User: How can a binder cover a site that mixes greasy side chains, polar groups and a strand whose backbone can take hydrogen bonds? The target is phosphohexomutase from Staphylococcus simiae, possibly one domain of it, and the design is a 75-residue minibinder.

Target sequence: MDIQLYLLKLLLQYNQKNPNVTPKEYNYQGQKFTEFVSNEFFTVYKLKVDGKFGYIKPNVYCLVSVIDGNGSVTIDNEKYNIEKGQHFILTNDDKTITFKGDIELIVSYA

Starting binder: GSVLFEFVDKKDKYPIGFLIYLSASSKSPVLILSKKGISFISYEEIVEIGKKSKNPKEFHEKLEEVIEKIIKENN

The predicted pose of the binder on its target:
Amino acid sequence: MDIQLYLLKLLLQYNQKNPNVTPKEYNYQGQKFTEFVSNEFFTVYKLKVDGKFGYIKPNVYCLVSVIDGNGSVTIDNEKYNIEKGQHFILTNDDKTITFKGDIELIVSYA
Amino acid sequence: GSVLFEFVDKKDKYPIGFLIYLSASSKSPVLILSKKGISFISYEEIVEIGKKSKNPKEFHEKLEEVIEKIIKENN
């Protein structure tokens, strides 16, 4: 199942129970965010990285899926190449993350 | 790829687990990227934590403990 289709189904189920909650689209530091859900239990959004983005993540573990593109993520001095189809966890000790490339990511945390 | 619904509570109010994007190679380990290096957790291990958890908060707490143990043992 396509991850975007799954997130849409999840948001439809959530919106049926909470009809005043809708996905939000916004730009931050030149990057496009699509927030599918953010409540007291979890947050899920899509992040479109275009070039370079210094991501200040929440102080919790984040699950990340690369759904399109490729590039890298740098955590302090450690650089990791990432590409479509990869899934990874960013730990709660890693506050400043730098993405480089043309990448679409699904980020989730609670 | 896909994200499995087994991490979502049947009541749709309290998802049991994270949304994990699974490709056609869904048996691949999930990477743990940190300033201390790279570690791994299996998809099956994440699913087992989800099955044993009553709500998203409990799932996150158990997953955090397992992740910290993995990082400590591999670094």
């Amino acid at each position: 199942m396509d991850i975007q289709l799954y997130l849409l189904k999840l948001l439809l189920q959530y919106n049926q129970k909470n009809p005043n909650v809708t996905p939000k689209e916004y730009n931050y530091q030149g990057q496009k965010f699509t927030e599918f859900v953010s409540n007291e239990f979890f947050t899920v959004y899509k992040l479109k990285v275009d070039g370079k983005f210094g991501y200040i993540k929440p102080n919790v573990y984040c699950l990340v899926s690369v759904i399109d593109g490729n590039g890298s993520v740098t955590i302090d001095n450690e650089k990791y190449n990432i590409e479509k189809g990869q899934h990874f966890i960013l730990t709660n000790d890693d506050k400043t993350i730098t993405f480089k490339g043309d990448i679409e990511l699904i980020v989730s945390y609670a | 790829g896909s994200v499995l619904f087994e991490f979502v509570d049947k009541k749709d109010k309290y998802p049991i687990g994270f949304l994990i994007y699974l490709s056609a190679s869904s048996k691949s380990p999930v990477l743990i990227l940190s300033k201390k290096g790279i570690s791994f957790i299996s998809y099956e291990e994440i699913v087992e934590i989800g099955k044993k958890s009553k709500n998203p908060k409990e799932f996150h707490e158990k997953l955090e403990e397992v992740i910290e143990k993995i990082i400590k043992e591999n670094n």

Model: It has to bury nonpolar surface while giving partners to any polar groups it covers. All structures and binding outcomes here are computed, not measured. Each round mutates the best binder so far, called the template.

User: Binder P56 grazes target F41, and E68 grazes target N92. Does P56→V + E68→M strengthen predicted binding?

Model: No, predicted binding gets weaker. No reliable pose emerges, so contacts cannot explain why.

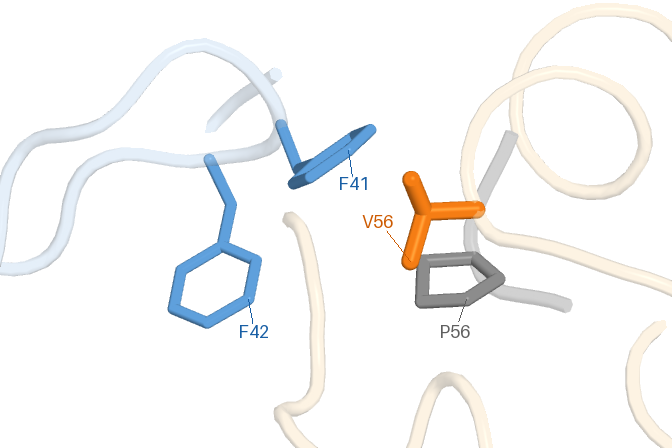
P56→V near target F41 and F42, with the old side chain gray, the new one orange and target residues blue. Here and below, any dashes link polar atoms that lie close in one sampled model; only those that persist from model to model count as bonds in the text.

User: F18 rests on target L63, I32 on target I89, and the S34 backbone hydrogen-bonds to target Y80. Tell me whether F18→Y + I32→V + S34→G leaves modelled binding better or worse.

Model: Worse, with the binder's placement uncertain. Valine may cover target I89 less well, or glycine may loosen the loop.

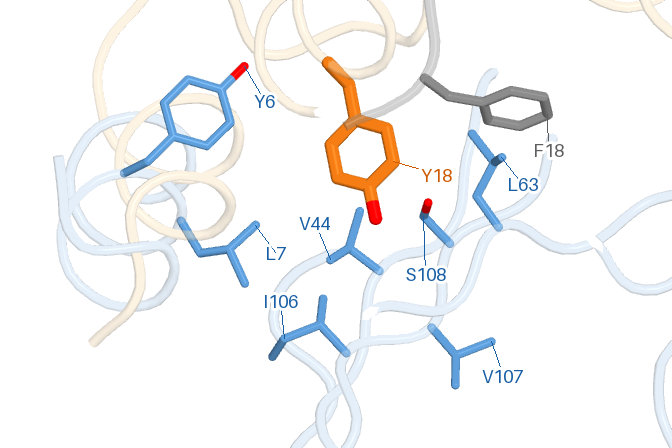
F18→Y overlaid on the earlier pose, near target L7, L63 and I106.

User: S2 and F5 have no stable partners, while P56 skims target F41. Say whether S2→P + F5→V + P56→F hurts or helps predicted binding.

Model: Neither, so the template stays. In a shifted pose, V5 meets target Y14 and F56 meets target F41 and F42, but these added contacts bring no evident gain.

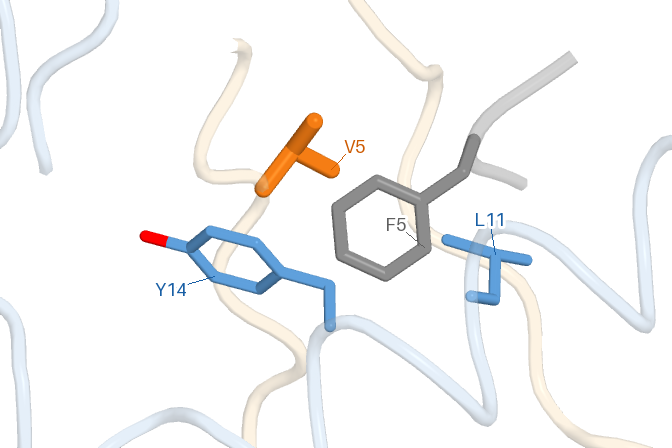
F5→V in the new pose, near target L11 and Y14.

User: L33 lies against target Y80 and F88 and pairs backbones with target I89. S34 bonds to target Y80, and S2 is free. Does S2→L + L33→I + S34→W strengthen computed binding?

Model: No, it weakens, and no dependable pose results. Isoleucine's branching near the backbone or tryptophan's bulk may fit poorly here.

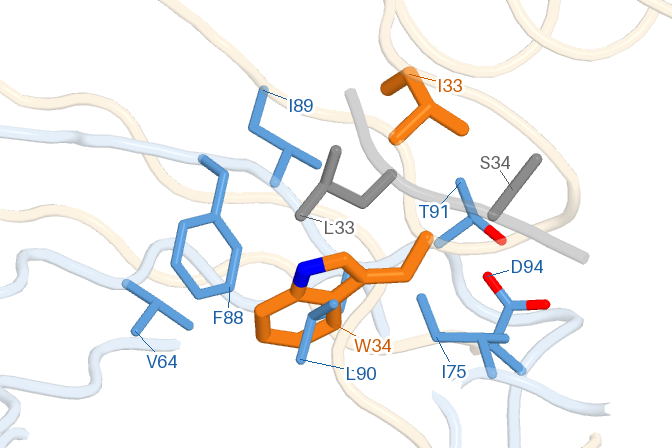
L33→I + S34→W overlaid on the earlier pose, near target I75, F88 and T91.

User: L19 touches target L7. Along the strand from L33, L31 touches target F88 and pairs backbones with target H87 and I89. Is L19→A + L31→W + L33→V predicted to bind better or worse?

Model: Worse. The new contacts are uncertain, but shrinking two leucines and enlarging another could spoil the nonpolar fit.

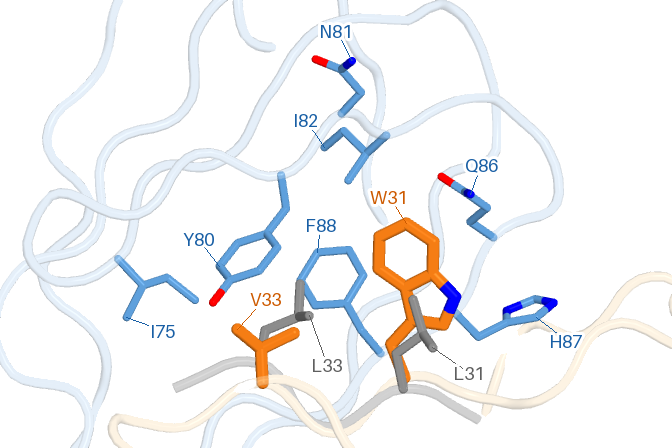
L33→V + L31→W near target Y80, H87 and F88.

User: G1 and F5 lack lasting contacts, while K35 touches target D76 and makes a backbone hydrogen bond to target D94. Say whether G1→Q + F5→M + K35→A hurts or helps modelled binding.

Model: Neither, so the starting design remains the template. The binder shifts, bringing Q1, M5 and L19 against target Y6, L10 and L63, respectively. A35 still touches target D76 but loses the hydrogen bond, so gains and losses may cancel.

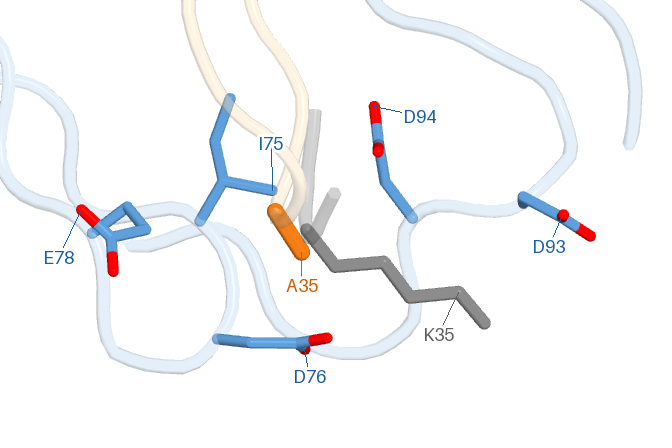
K35→A near target D76 and D94.

User: G17 has no regular partner, and L31 pairs with target H87 and I89. Does G17→F + L31→P strengthen predicted binding?

Model: Yes, it does, and both mutations enter the template. In a shifted pose, F17 covers target L63, S108, Y109 and A110, and K35 reaches target I75. P31 retains target F88 and the bond to I89, but loses the bond to target H87, as expected without an amide hydrogen. The phenyl ring may fill vacant space while proline stiffens the strand, though neither is tested alone.

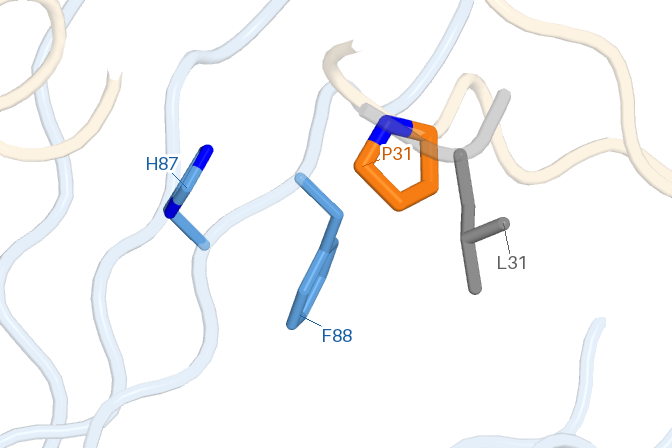
L31→P near target H87 and F88.

User: K13 brushes target F41 and F42, I20 touches target L63, and E68 contacts and hydrogen-bonds to target Y61. Tell me whether K13→P + I20→H + E68→K leaves computed binding better or worse.

Model: Better, and all three carry forward. With a shift in pose, H20 nestles among target L63, V64, S65, I106 and S108, hydrogen-bonding to both serines. P13 has no steady partner, and K68 only grazes target N92 and D93. Histidine plausibly suits this mixed patch because its ring offers a flat face and polar nitrogens, but the other mutations may contribute.

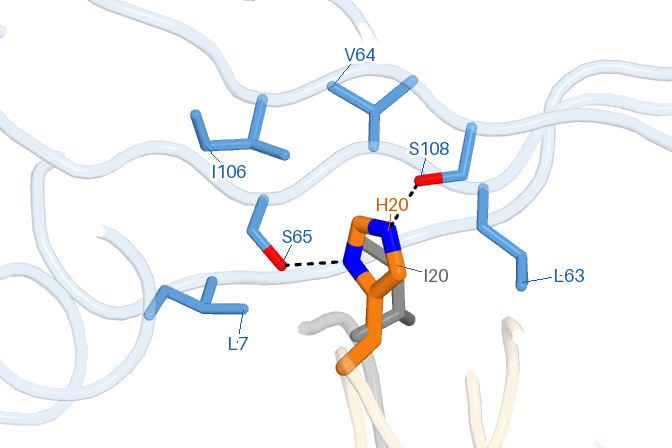
I20→H near target L63, S65, I106 and S108.

User: F17 now touches target Y61 and L63, A24 skims target I3 and H87, and S34 bonds to target Y80. Say whether F17→M + A24→V + S34→N hurts or helps predicted binding.

Model: It hurts. The binder shifts, with M17 on target F42 and A110 and V24 on target H87. N34 adds hydrogen bonds to target T91 and D93, and E64 to target N92. Such bonds compete with water and may not repay the loss of an aromatic ring.

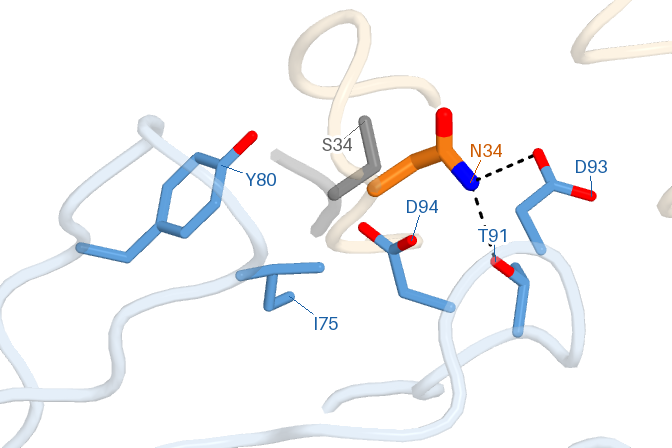
S34→N near target Y80, T91 and D93.

User: S23 sits against target Y6 and L7, and E64 against target Y61. Does S23→G + E64→D strengthen modelled binding?

Model: No, it stays about the same, and neither is kept. G23 loses its contacts and D64 moves to target N92. L4 gains target L10, and F5 gains target Q13 and K17, perhaps compensating.

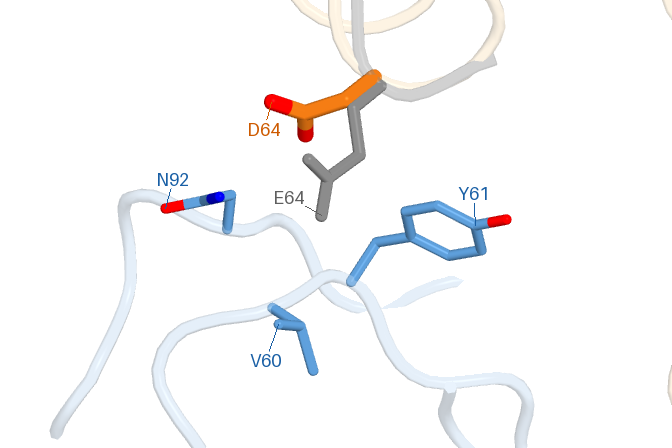
E64→D near target Y61 and N92.

User: L19 contacts target L7, L11 and V44, while I32 and L33 cover target Y80, F88 and I89. Is L19→F + I32→R + L33→D expected to bind better or worse?

Model: Far worse, in a different pose. F19 meets target L63 and H87, and R32 hydrogen-bonds to target N59 and forms a salt bridge with target D93. D33 loses the backbone pairing and only brushes target T91 and N92. Burying charges on the original nonpolar patch is probably too costly.

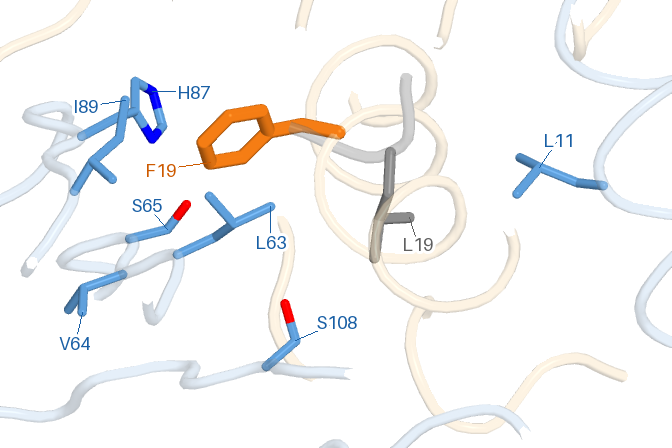
L19→F near target L63 and H87.

User: P31 and L33 both touch target F88 and pair with target I89, and binder L63 touches target Y61. Say whether P31→W + L33→Y + L63→Y hurts or helps computed binding.

Model: It hurts greatly, although W31 regains the bond to target H87, Y33 adds target V73, and Y63 meets target I89. As the pose shifts, F17 leaves target Y61 and L63, and K35 leaves target I75. Three larger rings may strain the fit, but the contacts do not clearly explain the drop.

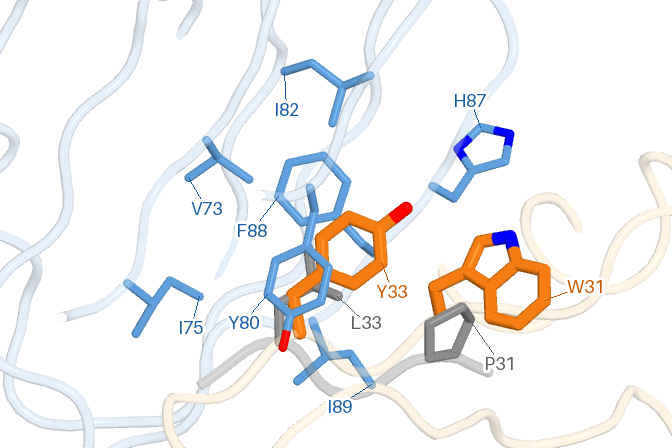
L33→Y + P31→W near target V73, Y80, H87 and F88.

User: V8 grazes target Y14, N39 and F42. L19 touches target L7, L11 and V44, and S23 touches target Y6 and L7. Does V8→T + L19→M + S23→Y strengthen predicted binding?

Model: No, it looks about equal, and the template stands. In a shifted pose, Y23 lies against target I3, Y6 and H87 and bonds to the backbone of target M1 and I3. M19 trades its partners for target Y6, which may offset that gain.

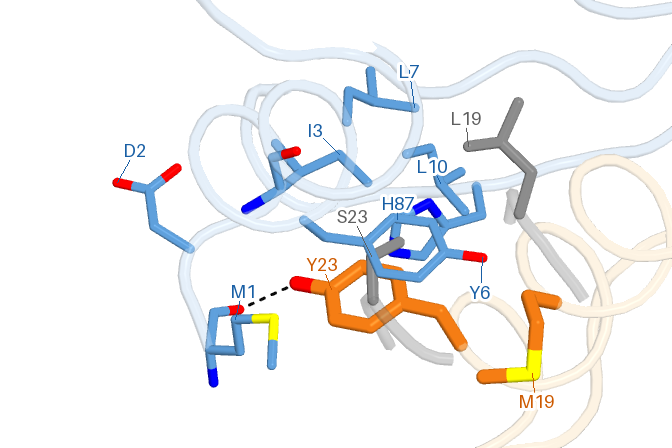
S23→Y + L19→M near target M1, I3, Y6 and H87.

User: V30 covers target H87, F88 and I89, and I67 covers target Y61 and I89. Tell me whether V30→A + I67→V leaves modelled binding better or worse.

Model: Far worse, with no trustworthy pose. Both mutations remove carbon around target I89, probably leaving it poorly enclosed.

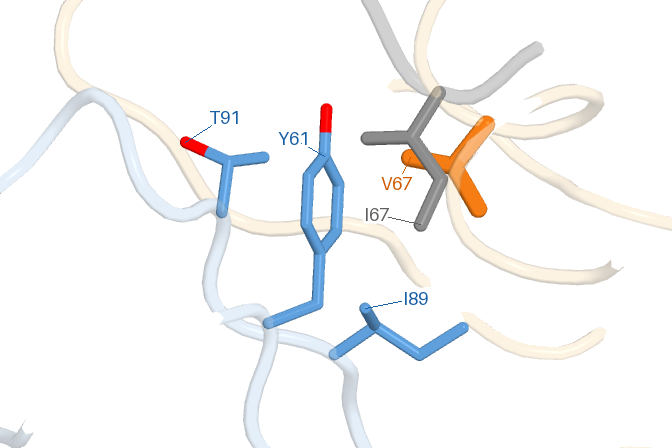
I67→V near target Y61, I89 and T91.

User: L4 has no stable contact, L33 pairs with target I89, and H60 bonds to target Y61 and touches target A110. Say whether L4→V + L33→P + H60→A hurts or helps predicted binding.

Model: It hurts badly, and the placement is unresolved. Proline cannot donate a backbone hydrogen bond, which may matter more at binder position 33 than at 31.

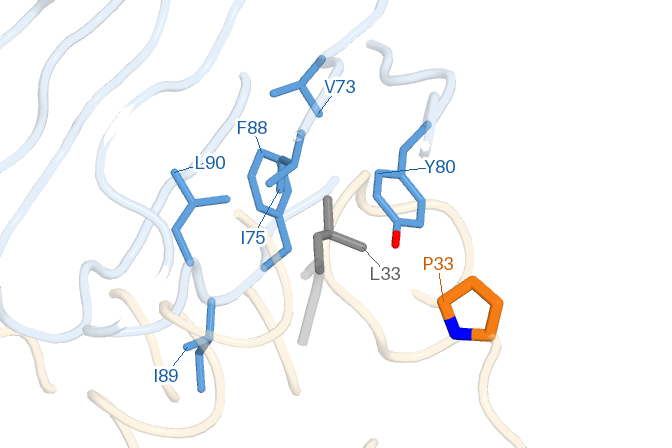
L33→P overlaid on the earlier pose, near target Y80, F88 and I89.

User: H20 bonds to target S65 and S108, while I32 and L33 rest on target Y80, F88 and I89. Does H20→G + I32→Y + L33→M strengthen computed binding?

Model: No, it gets far weaker, without a credible pose. Glycine removes the ring that bridges the serines and may destabilize the helix, while the strand mutations could add to the damage.

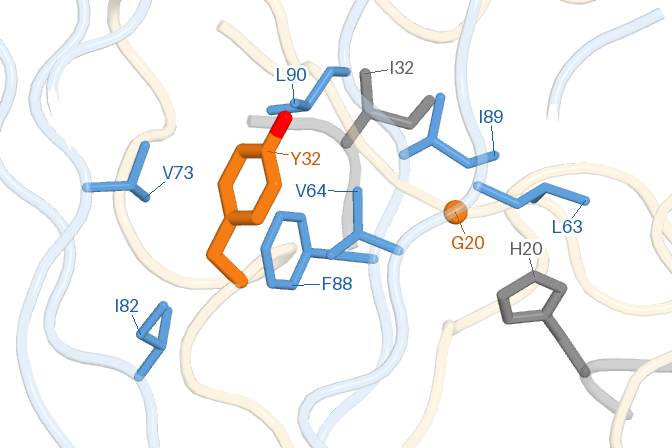
H20→G + I32→Y overlaid on the earlier pose, near target L63, F88 and I89.

User: S34 bonds to target Y80, which I38 only grazes, and H60 engages target Y61 and A110. Is S34→T + I38→M + H60→N predicted to bind better or worse?

Model: Better, and all three join the template. T34 keeps the backbone bond, M38 settles against target Y80, and N60 makes only glancing contacts. The pose shifts: I16 trades target F42 for L11, F17 trades target Y61 and L63 for F42, and H20 gains target L7. Flexible methionine may fit the tyrosine ring better, though its effect is not isolated.

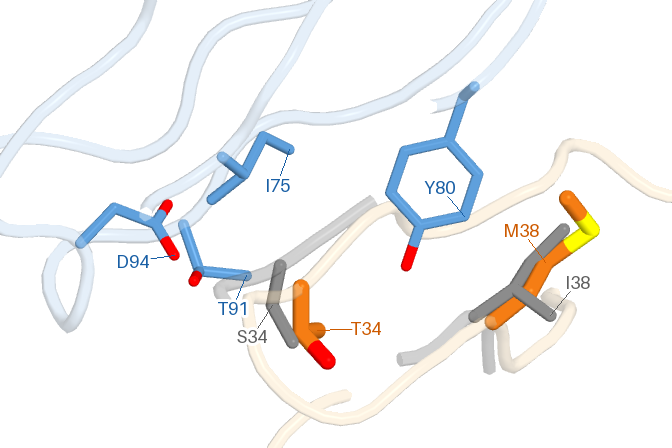
S34→T + I38→M near target I75, Y80 and T91.

User: Which design comes out best, and what does this target want from a binder?

Model: The best carries K13→P + G17→F + I20→H + L31→P + S34→T + I38→M + H60→N + E68→K. It is predicted to bind far better than the start, with a confidently modelled interface.

Final binder: GSVLFEFVDKKDPYPIFFLHYLSASSKSPVPILTKKGMSFISYEEIVEIGKKSKNPKEFNEKLEEVIKKIIKENN

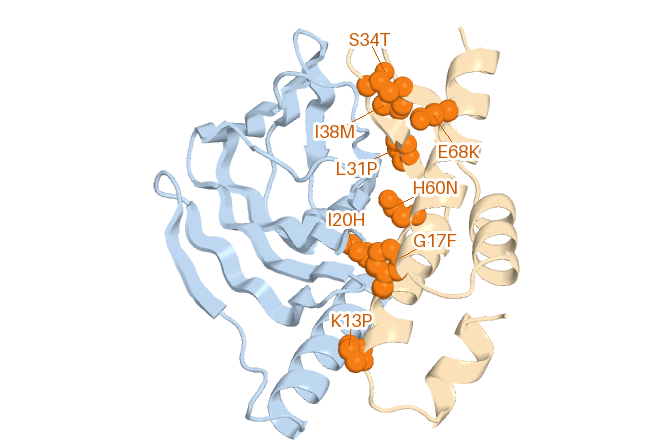
The whole final complex, with the target pale blue, the binder pale orange and side chains that differ from the start as orange spheres.

The predictions favor a binder strand paired with the backbone of target I89 through P31 and L33. Medium-sized nonpolar side chains at V30, I32, L33 and I67 cover target Y61, Y80, F88 and I89. Nearby, they favor compact T34 bonding through its backbone to target Y80, with M38 against that residue.

On the binder helix, they favor aromatic F17 against target F42 and S108 to A110, and a polar ring, H20, bridging target S65 and S108.

They disfavor designs that put charges at binder positions 32 and 33, shrink V30 and I67, or strip away H20. Every design replacing L33 fares worse, although mutations always come in groups, so individual roles remain inferences. Extra contacts from the binder's first few residues come with no clear predicted gain.